User: The target is a K Homology domain-containing protein from Archaea.

Target sequence: MRVERINIPKERIAPAIGAGGEVRERIEGETGVELDFDSETGLVMIKGKEENPVGLMTARDVIKAIGRGFSPEKAFGLFNEEIYLDAIDITRYSGKSKKAKTRLKGRVIGRDGKTRRLIEEYTDTSLSIYGKTVACIGFPEKVQVVREAVHMLLDGAPHSAVYNFLEEKKEEAEKPLELWK

Starting nanobody, numbered sequentially along the chain: QVQLVESGGGSVQAGGSLRLSCAASGSTSSIILVGWFRQAPGKEREGVAALYVRDGKTYYANSVKGRFTVSLDNAKNTVYLQMNSLKPEDTALYYCAAKAVIRLSNGSFEEIQYWGQGTQVTVSA

Backbone model:
Amino acid sequence: MRVERINIPKERIAPAIGAGGEVRERIEGETGVELDFDSETGLVMIKGKEENPVGLMTARDVIKAIGRGFSPEKAFGLFNEEIYLDAIDITRYSGKSKKAKTRLKGRVIGRDGKTRRLIEEYTDTSLSIYGKTVACIGFPEKVQVVREAVHMLLDGAPHSAVYNFLEEKKEEAEKPLELWK
Amino acid sequence: QVQLVESGGGSVQAGGSLRLSCAASGSTSSIILVGWFRQAPGKEREGVAALYVRDGKTYYANSVKGRFTVSLDNAKNTVYLQMNSLKPEDTALYYCAAKAVIRLSNGSFEEIQYWGQGTQVTVSA
């Protein structure tokens, strides 16, 4: 029996369990693990058999995604082994300043959520800006594009430069023979 | 890691057909794009055909459109290039290639290319 421990924000424990426990049950059923939630501390204990390391890793990623602000429905995409979760720590760019962190989160979201939606549409990914992270769920090659776009935003690049980068990457994907060298 | 082994090359008269195969082995689940390239003597290597693994979308060089077809058999981890209506200018060493994206231990991603050794196609007039 192996046990993994992960902390998520206390307010995310309820979504990870779900009303009536349906989110917990879905995770346990899909991965074969046993979940134990501590709403007082935000600790999640993930208990799995030693012969089930994949289930343990998948459950950990789903719980992490919910903790990073994804709805359970979006986090369940991680049951597909081809789908990856990535997270960028905003405080690496903002430092300890709460004002800087709020401003940088605003840059990634954009006015009325426009920037986040455009990134998601260009890359066919899901984004969550929550707490101190920008998290992304998607295929690994798309998550890599998102990571660079978000890095540009957090580094202060103009939004137009980020949109041009996304368009360039979309066009490159339509020309694999010309750019594969 | 991934290994690519081509087969099916040979000599054929103009107007003939050949089918190239590329067997992939190893850690193939990270492959996102497969394709065929060719290099004739004294020329630079050029792309011939490519296929995205996840959606099956295909791309062809203008010089081979309508004559060549790239396909993938996921069950056999094998990529095919069906070459019809062959011309002497199709004579080249044909390479199978794959592009993969893997996640490193530090959480970043790395793009890796794999290449086969090549298989010779010779088309005589």

Every structure and binding outcome here comes from prediction rather than measurement.

The first trial makes L33V and G35L in the binder's CDR1. Leu33 rests on the target's Pro176 and Trp180, while Gly35 grazes Trp180. Is this favourable?

Expert: It is predicted to be neutral, so the parent sequence stays. Val33 only brushes Trp180, but Leu35 takes over both contacts, probably compensating. Binder Tyr59 loses its hydrogen bond to target Glu174.

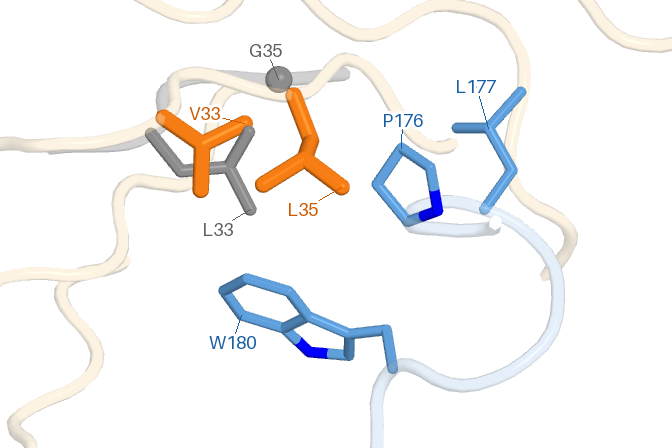
G35L and L33V near target Pro176, Leu177 and Trp180, with old side chains gray, new ones orange and target residues blue. The close-ups each come from a single predicted structure, whose polar contacts are dashed; the text goes by what most predictions agree on, which may be fewer bonds.

User: Neither Ser108 nor Glu111 in CDR3 steadily touches the target. How do S108V and E111D change binding?

Expert: They boost predicted binding, and both enter the parent sequence. Val108 makes no steady contact, while Asp111 hydrogen-bonds to target Gln144. The shorter acid may be better placed, though neither replacement is tested alone.

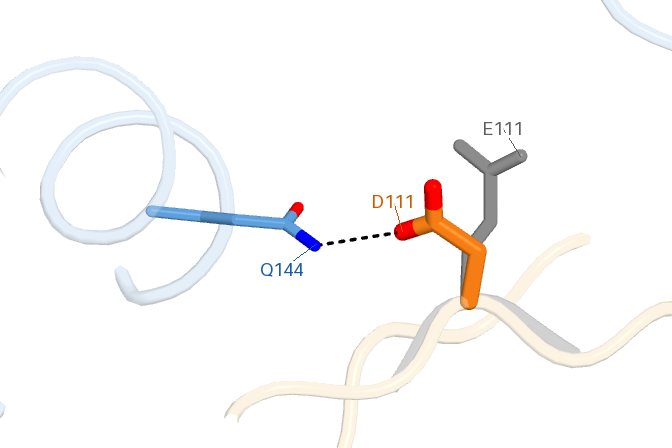
E111D beside target Gln144.

User: Tyr52 in CDR2 hydrogen-bonds to the target's Ala173 backbone and lies against Pro176; Gln113 in CDR3 touches target Trp180. Do Y52M and Q113D strengthen binding?

Expert: No, predicted binding gets much weaker. Asp113 still meets Trp180, but Met52 hardly reaches Pro176, and binder Tyr59 lets go of target Glu174. Losing tyrosine's ring and hydroxyl may loosen the whole CDR2 patch.

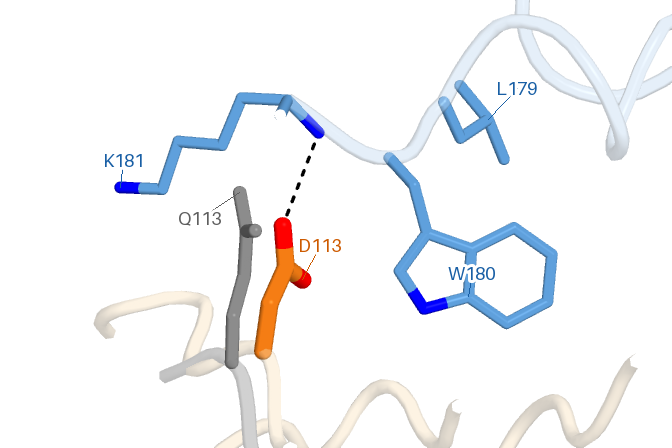
Q113D near target Leu179, Trp180 and Lys181.

User: Arg54 in CDR2 forms salt bridges with target Glu82 and Glu141 and leans on Phe139. Does R54F, with D111S at the Gln144 contact, reduce binding?

Expert: Yes, sharply, in the prediction. Phe54 keeps only the Phe139 contact, and Ser111 has no steady partner. Losing polar links at both sites without enough in return is a plausible cause.

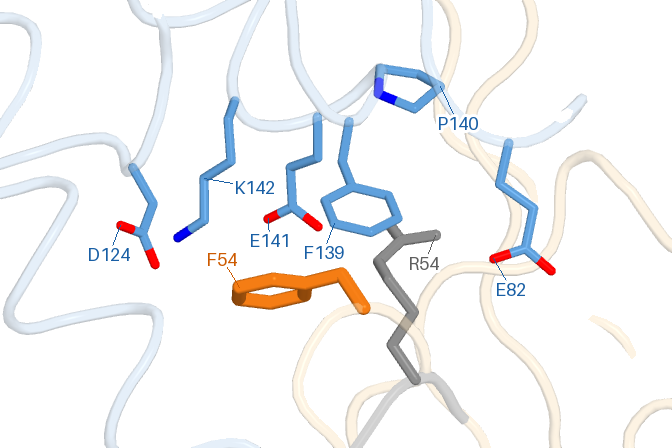
R54F among target Glu82, Phe139 and Glu141.

User: Y52M now comes with Q113V, again altering the contacts with target Ala173, Pro176 and Trp180. Better binder, worse or equivalent?

Expert: A far worse one, as modelled. Met52 has no stable contact, Val113 skims Trp180, and binder Tyr59 again releases target Glu174. That repeated loss casts suspicion on Y52M without isolating it.

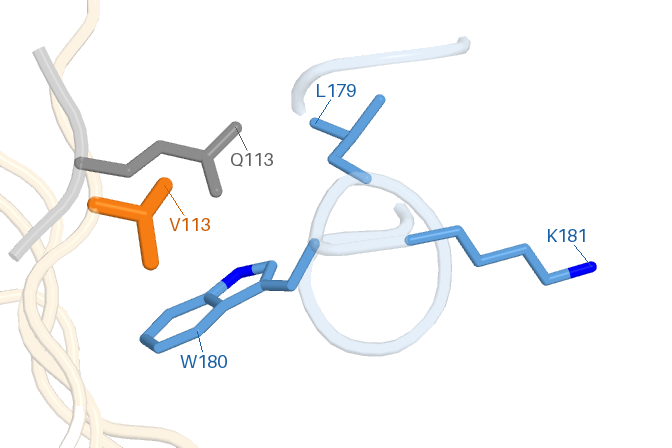
Q113V near target Leu179, Trp180 and Lys181.

User: What is the expected outcome of Q113N alone, at that same Trp180 contact?

Expert: Likely comparable to the parent sequence, which is retained. Asn113 still meets Trp180, and binder Ala50 and Ala98 gain contacts with it. A shorter amide apparently serves equally well.

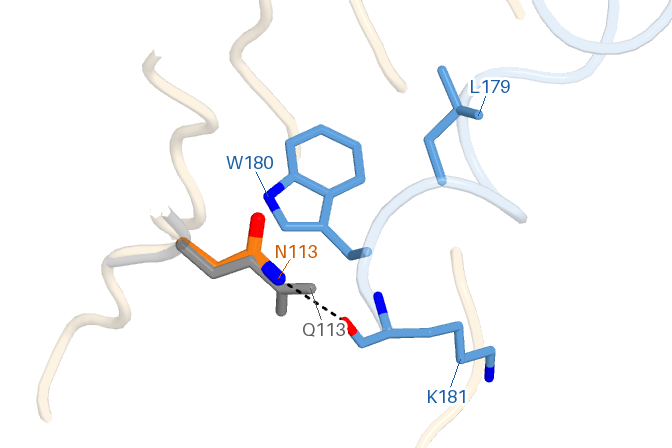
Q113N near target Leu179, Trp180 and Lys181.

User: R54Y and D111L replace the binder's salt-bridging arginine and its Gln144 partner. Is that favourable?

Expert: It is computed to be neutral and is not kept. Tyr54 touches target Phe139 without the salt bridges, while Leu111 settles against target Pro140, Glu141 and Gln144. Added nonpolar contact may offset the lost polar links, so Arg54 is not indispensable.

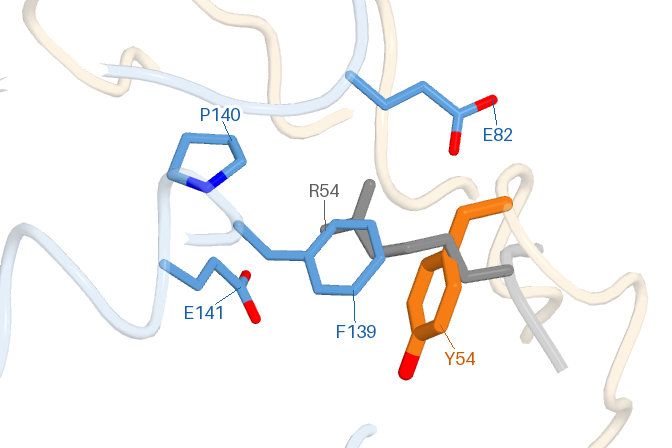
R54Y among target Glu82, Phe139 and Glu141.

User: In CDR3, Lys99 touches target Leu179 and Trp180. Arg103 contacts target Tyr84, hydrogen-bonds to the Leu85 backbone and forms a salt bridge with Asp86. What do K99R and R103Y do?

Expert: They raise predicted binding and join the parent sequence. Arg99 stays on Trp180. Tyr103 lies against Tyr84, Asp86 and Pro140 and hydrogen-bonds to Asp86, as does the binder's Gly107 backbone. A ring with a hydroxyl seems to suit this partly nonpolar surface, though the pair shares the credit.

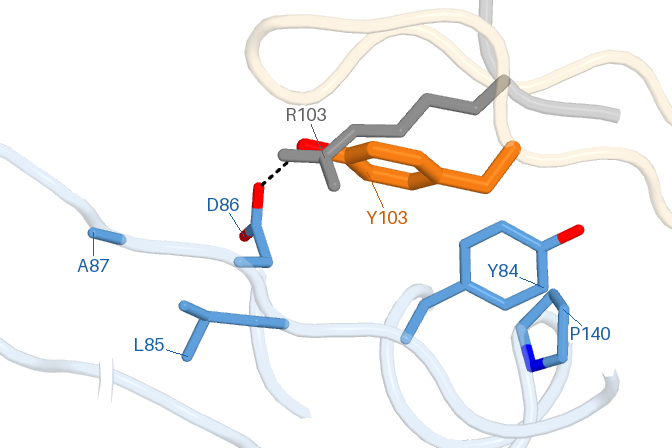
R103Y near target Tyr84, Asp86 and Pro140.

User: Also in CDR3, Asn106 grazes target Asp86 and Arg147, and Phe109 sits on Pro140, Val143 and Gln144. Do N106G and F109L strengthen binding?

Expert: No, modelled binding falls steeply. Gly106 has no steady contact, Leu109 misses Val143, and binder Tyr103 and Gly107 lose their hydrogen bonds to Asp86. A smaller anchor and a more flexible backbone may together unsettle the loop.

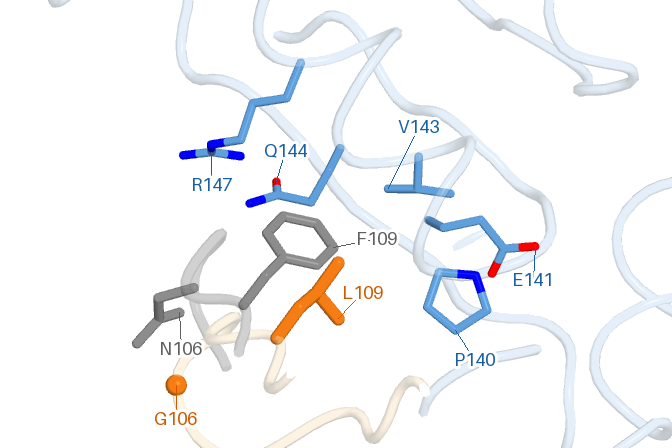
F109L and N106G near target Pro140, Val143, Gln144 and Arg147.

User: In CDR2, Ala50 touches target Pro176, Leu177 and Trp180, while Tyr59 contacts Glu174 and Pro176, hydrogen-bonding to the former. Do A50G and Y59L reduce binding?

Expert: Yes, a large drop is predicted. Both new residues only skim the target. Glycine lacks the methyl group and leucine cannot replace the hydroxyl's hydrogen bond, so either could weaken the hold around Pro176.

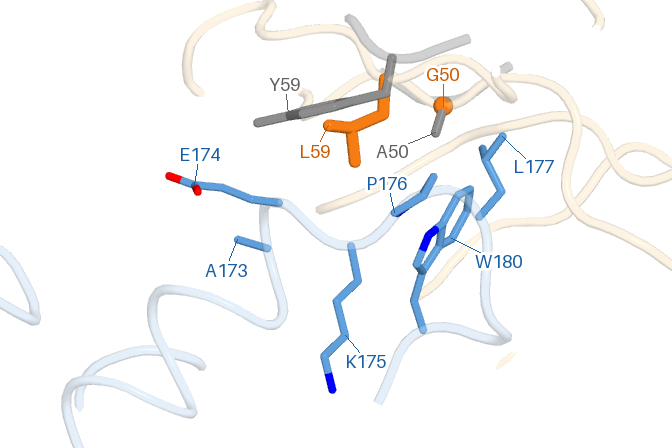
Y59L and A50G near target Glu174, Pro176, Leu177 and Trp180.

User: Ser30 in CDR1 has no steady target contact. Is the S30N binder better, worse or equivalent?

Expert: Equivalent by prediction, so Ser30 stays. Asn30 just reaches target Tyr84, probably too lightly to matter.

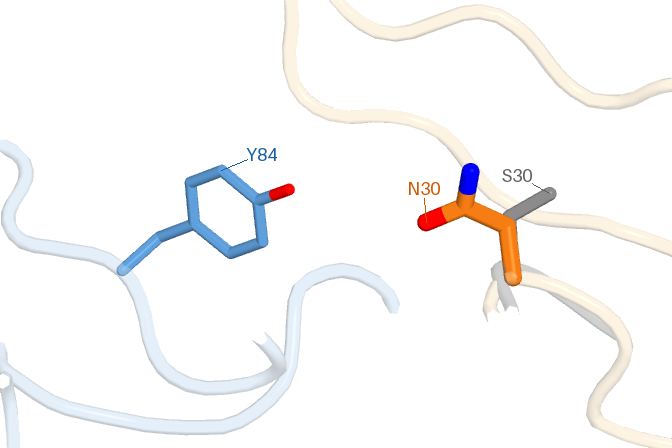
S30N beside target Tyr84.

User: Arg99 rests on target Trp180, and Val101, also in CDR3, on Pro140 and Glu141. What is expected from R99T with V101S?

Expert: Binding is likely to be severely impaired. The prediction finds no reliable placement for the binder, so new contacts cannot be described. Shrinking both side chains may remove support from two target patches at once.

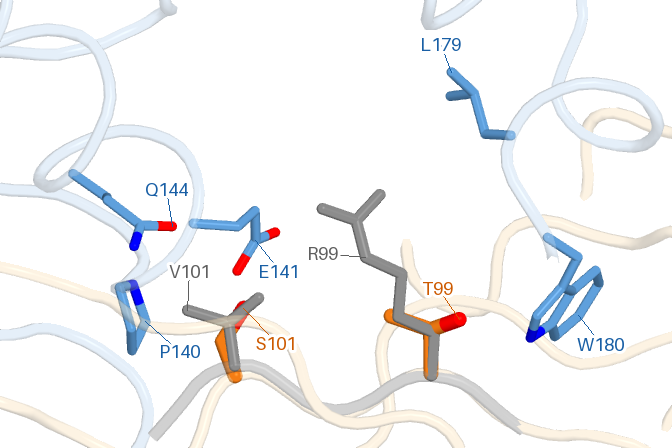
V101S and R99T laid onto the earlier design's pose, near target Pro140, Glu141 and Trp180.

User: Is N106R favourable, where the asparagine lightly touches target Asp86 and Arg147?

Expert: It is predicted to be neither favourable nor harmful, and is not adopted. Arg106 merely grazes the same residues, suggesting that its charge finds no firm partner.

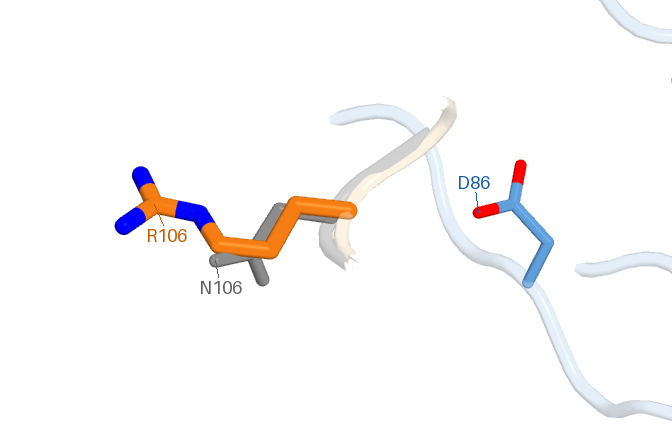
N106R beside target Asp86.

User: Ile32 in CDR1 lies against target Glu141. How does I32Y change binding?

Expert: It improves predicted binding and enters the parent sequence. Tyr32 also lies against Glu141, while binder Arg99 gains contact with target Leu179 and a hydrogen bond to its backbone. The benefit may be partly indirect; the contacts do not show how it arises.

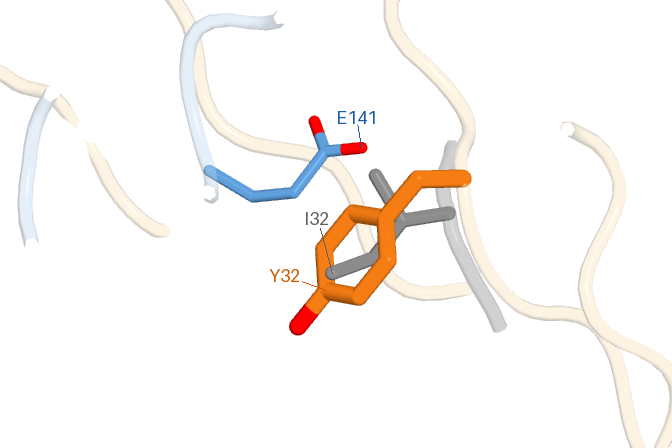
I32Y beside target Glu141.

User: Does R54E strengthen binding, at the site that bridges to target Glu82 and Glu141?

Expert: No, computed binding becomes far weaker. Glu54 still touches target Phe139, but loses both salt bridges and sits near Asp124 and Glu141. Repulsion from these target acids is the likely reason.

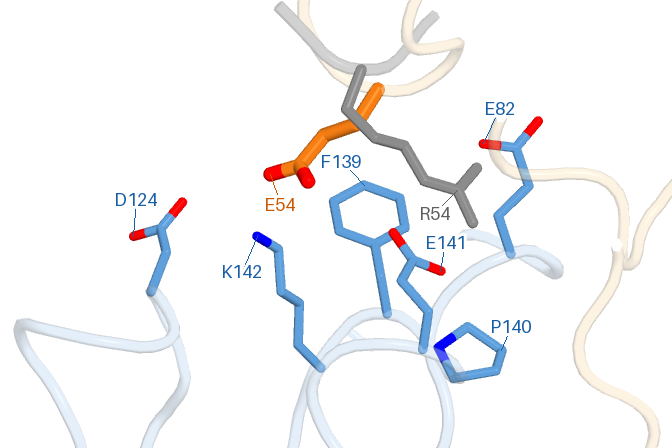
R54E among target Glu82, Asp124, Phe139 and Glu141.

User: Binder Tyr59 holds target Glu174 and Pro176, and Arg99 holds Leu179 and Trp180. Do Y59T and R99S reduce binding?

Expert: Yes, greatly, according to the prediction, and the binder sits differently. Thr59 now meets Leu179 and Trp180, while Ser99 has no lasting contact. These short side chains probably cannot maintain the original arrangement.

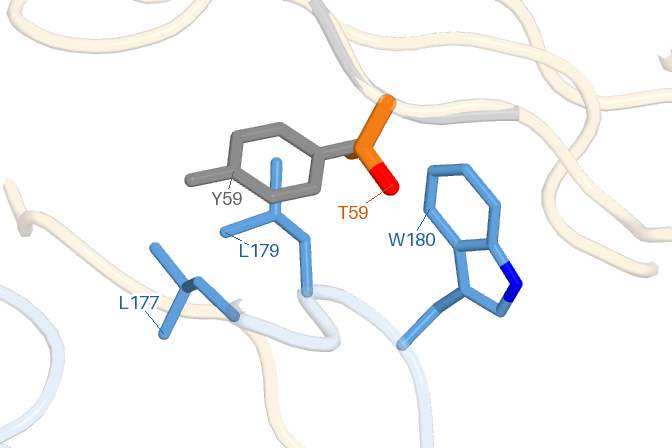
Y59T near target Leu177, Leu179 and Trp180, with the old binder laid onto the new pose.

User: Binder Tyr52 contacts target Ala173 and Pro176, and Arg54 pairs with Glu82 and Glu141. With Y52S and R54N, is the binder better, worse or equivalent?

Expert: Much worse, as predicted. Asn54 touches target Phe139 and hydrogen-bonds to Glu141, but Ser52 has no steady contact, and binder Lys57 and Tyr59 both release target Glu174. As with methionine at 52, the missing tyrosine may undermine its neighbours, though losing Arg54 could contribute.

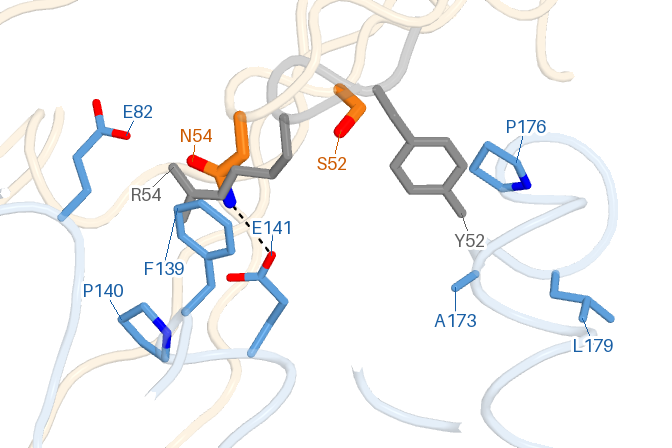
R54N and Y52S near target Glu82, Glu141, Ala173 and Pro176.

User: Which design is best overall, and what does this target want?

Expert: The design carrying I32Y, K99R, R103Y, S108V and E111D is predicted to bind far better than the start, with a confidently modelled interface.

Final sequence: QVQLVESGGGSVQAGGSLRLSCAASGSTSSIYLVGWFRQAPGKEREGVAALYVRDGKTYYANSVKGRFTVSLDNAKNTVYLQMNSLKPEDTALYYCAARAVIYLSNGVFEDIQYWGQGTQVTVSA

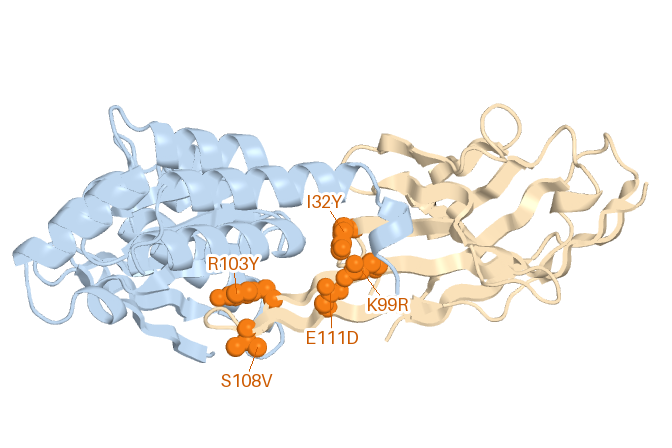
The final complex, with the target pale blue, the binder pale orange and side chains that differ from the start as orange spheres.

Along the target's Ala173 to Trp180 stretch, the predictions favor hydrogen-bonding tyrosines at binder positions 52 and 59, with Lys57 beside target Glu174. Binder Leu33, Phe37, Ala50 and Trp115 supply nonpolar contact around target Pro176 and Trp180. Position 99 suits a long basic side chain, and 113 accepts either amide.

Across the target's Tyr84, Asp86 and Phe139 to Gln144 surface, they favor binder Tyr32, Tyr103 and Phe109, with nonpolar Val101. Arginine suits position 54, although tyrosine is tolerated alongside Leu111. Asp111 is retained, but its hydrogen bond to target Gln144 is not among the final contacts. Binder positions 30 and 106 each tolerate a larger polar residue.

The predictions argue against an acid at 54, and against trading away the rings at 52, 59 and 109 or shortening 99, though those last warnings rest on paired replacements.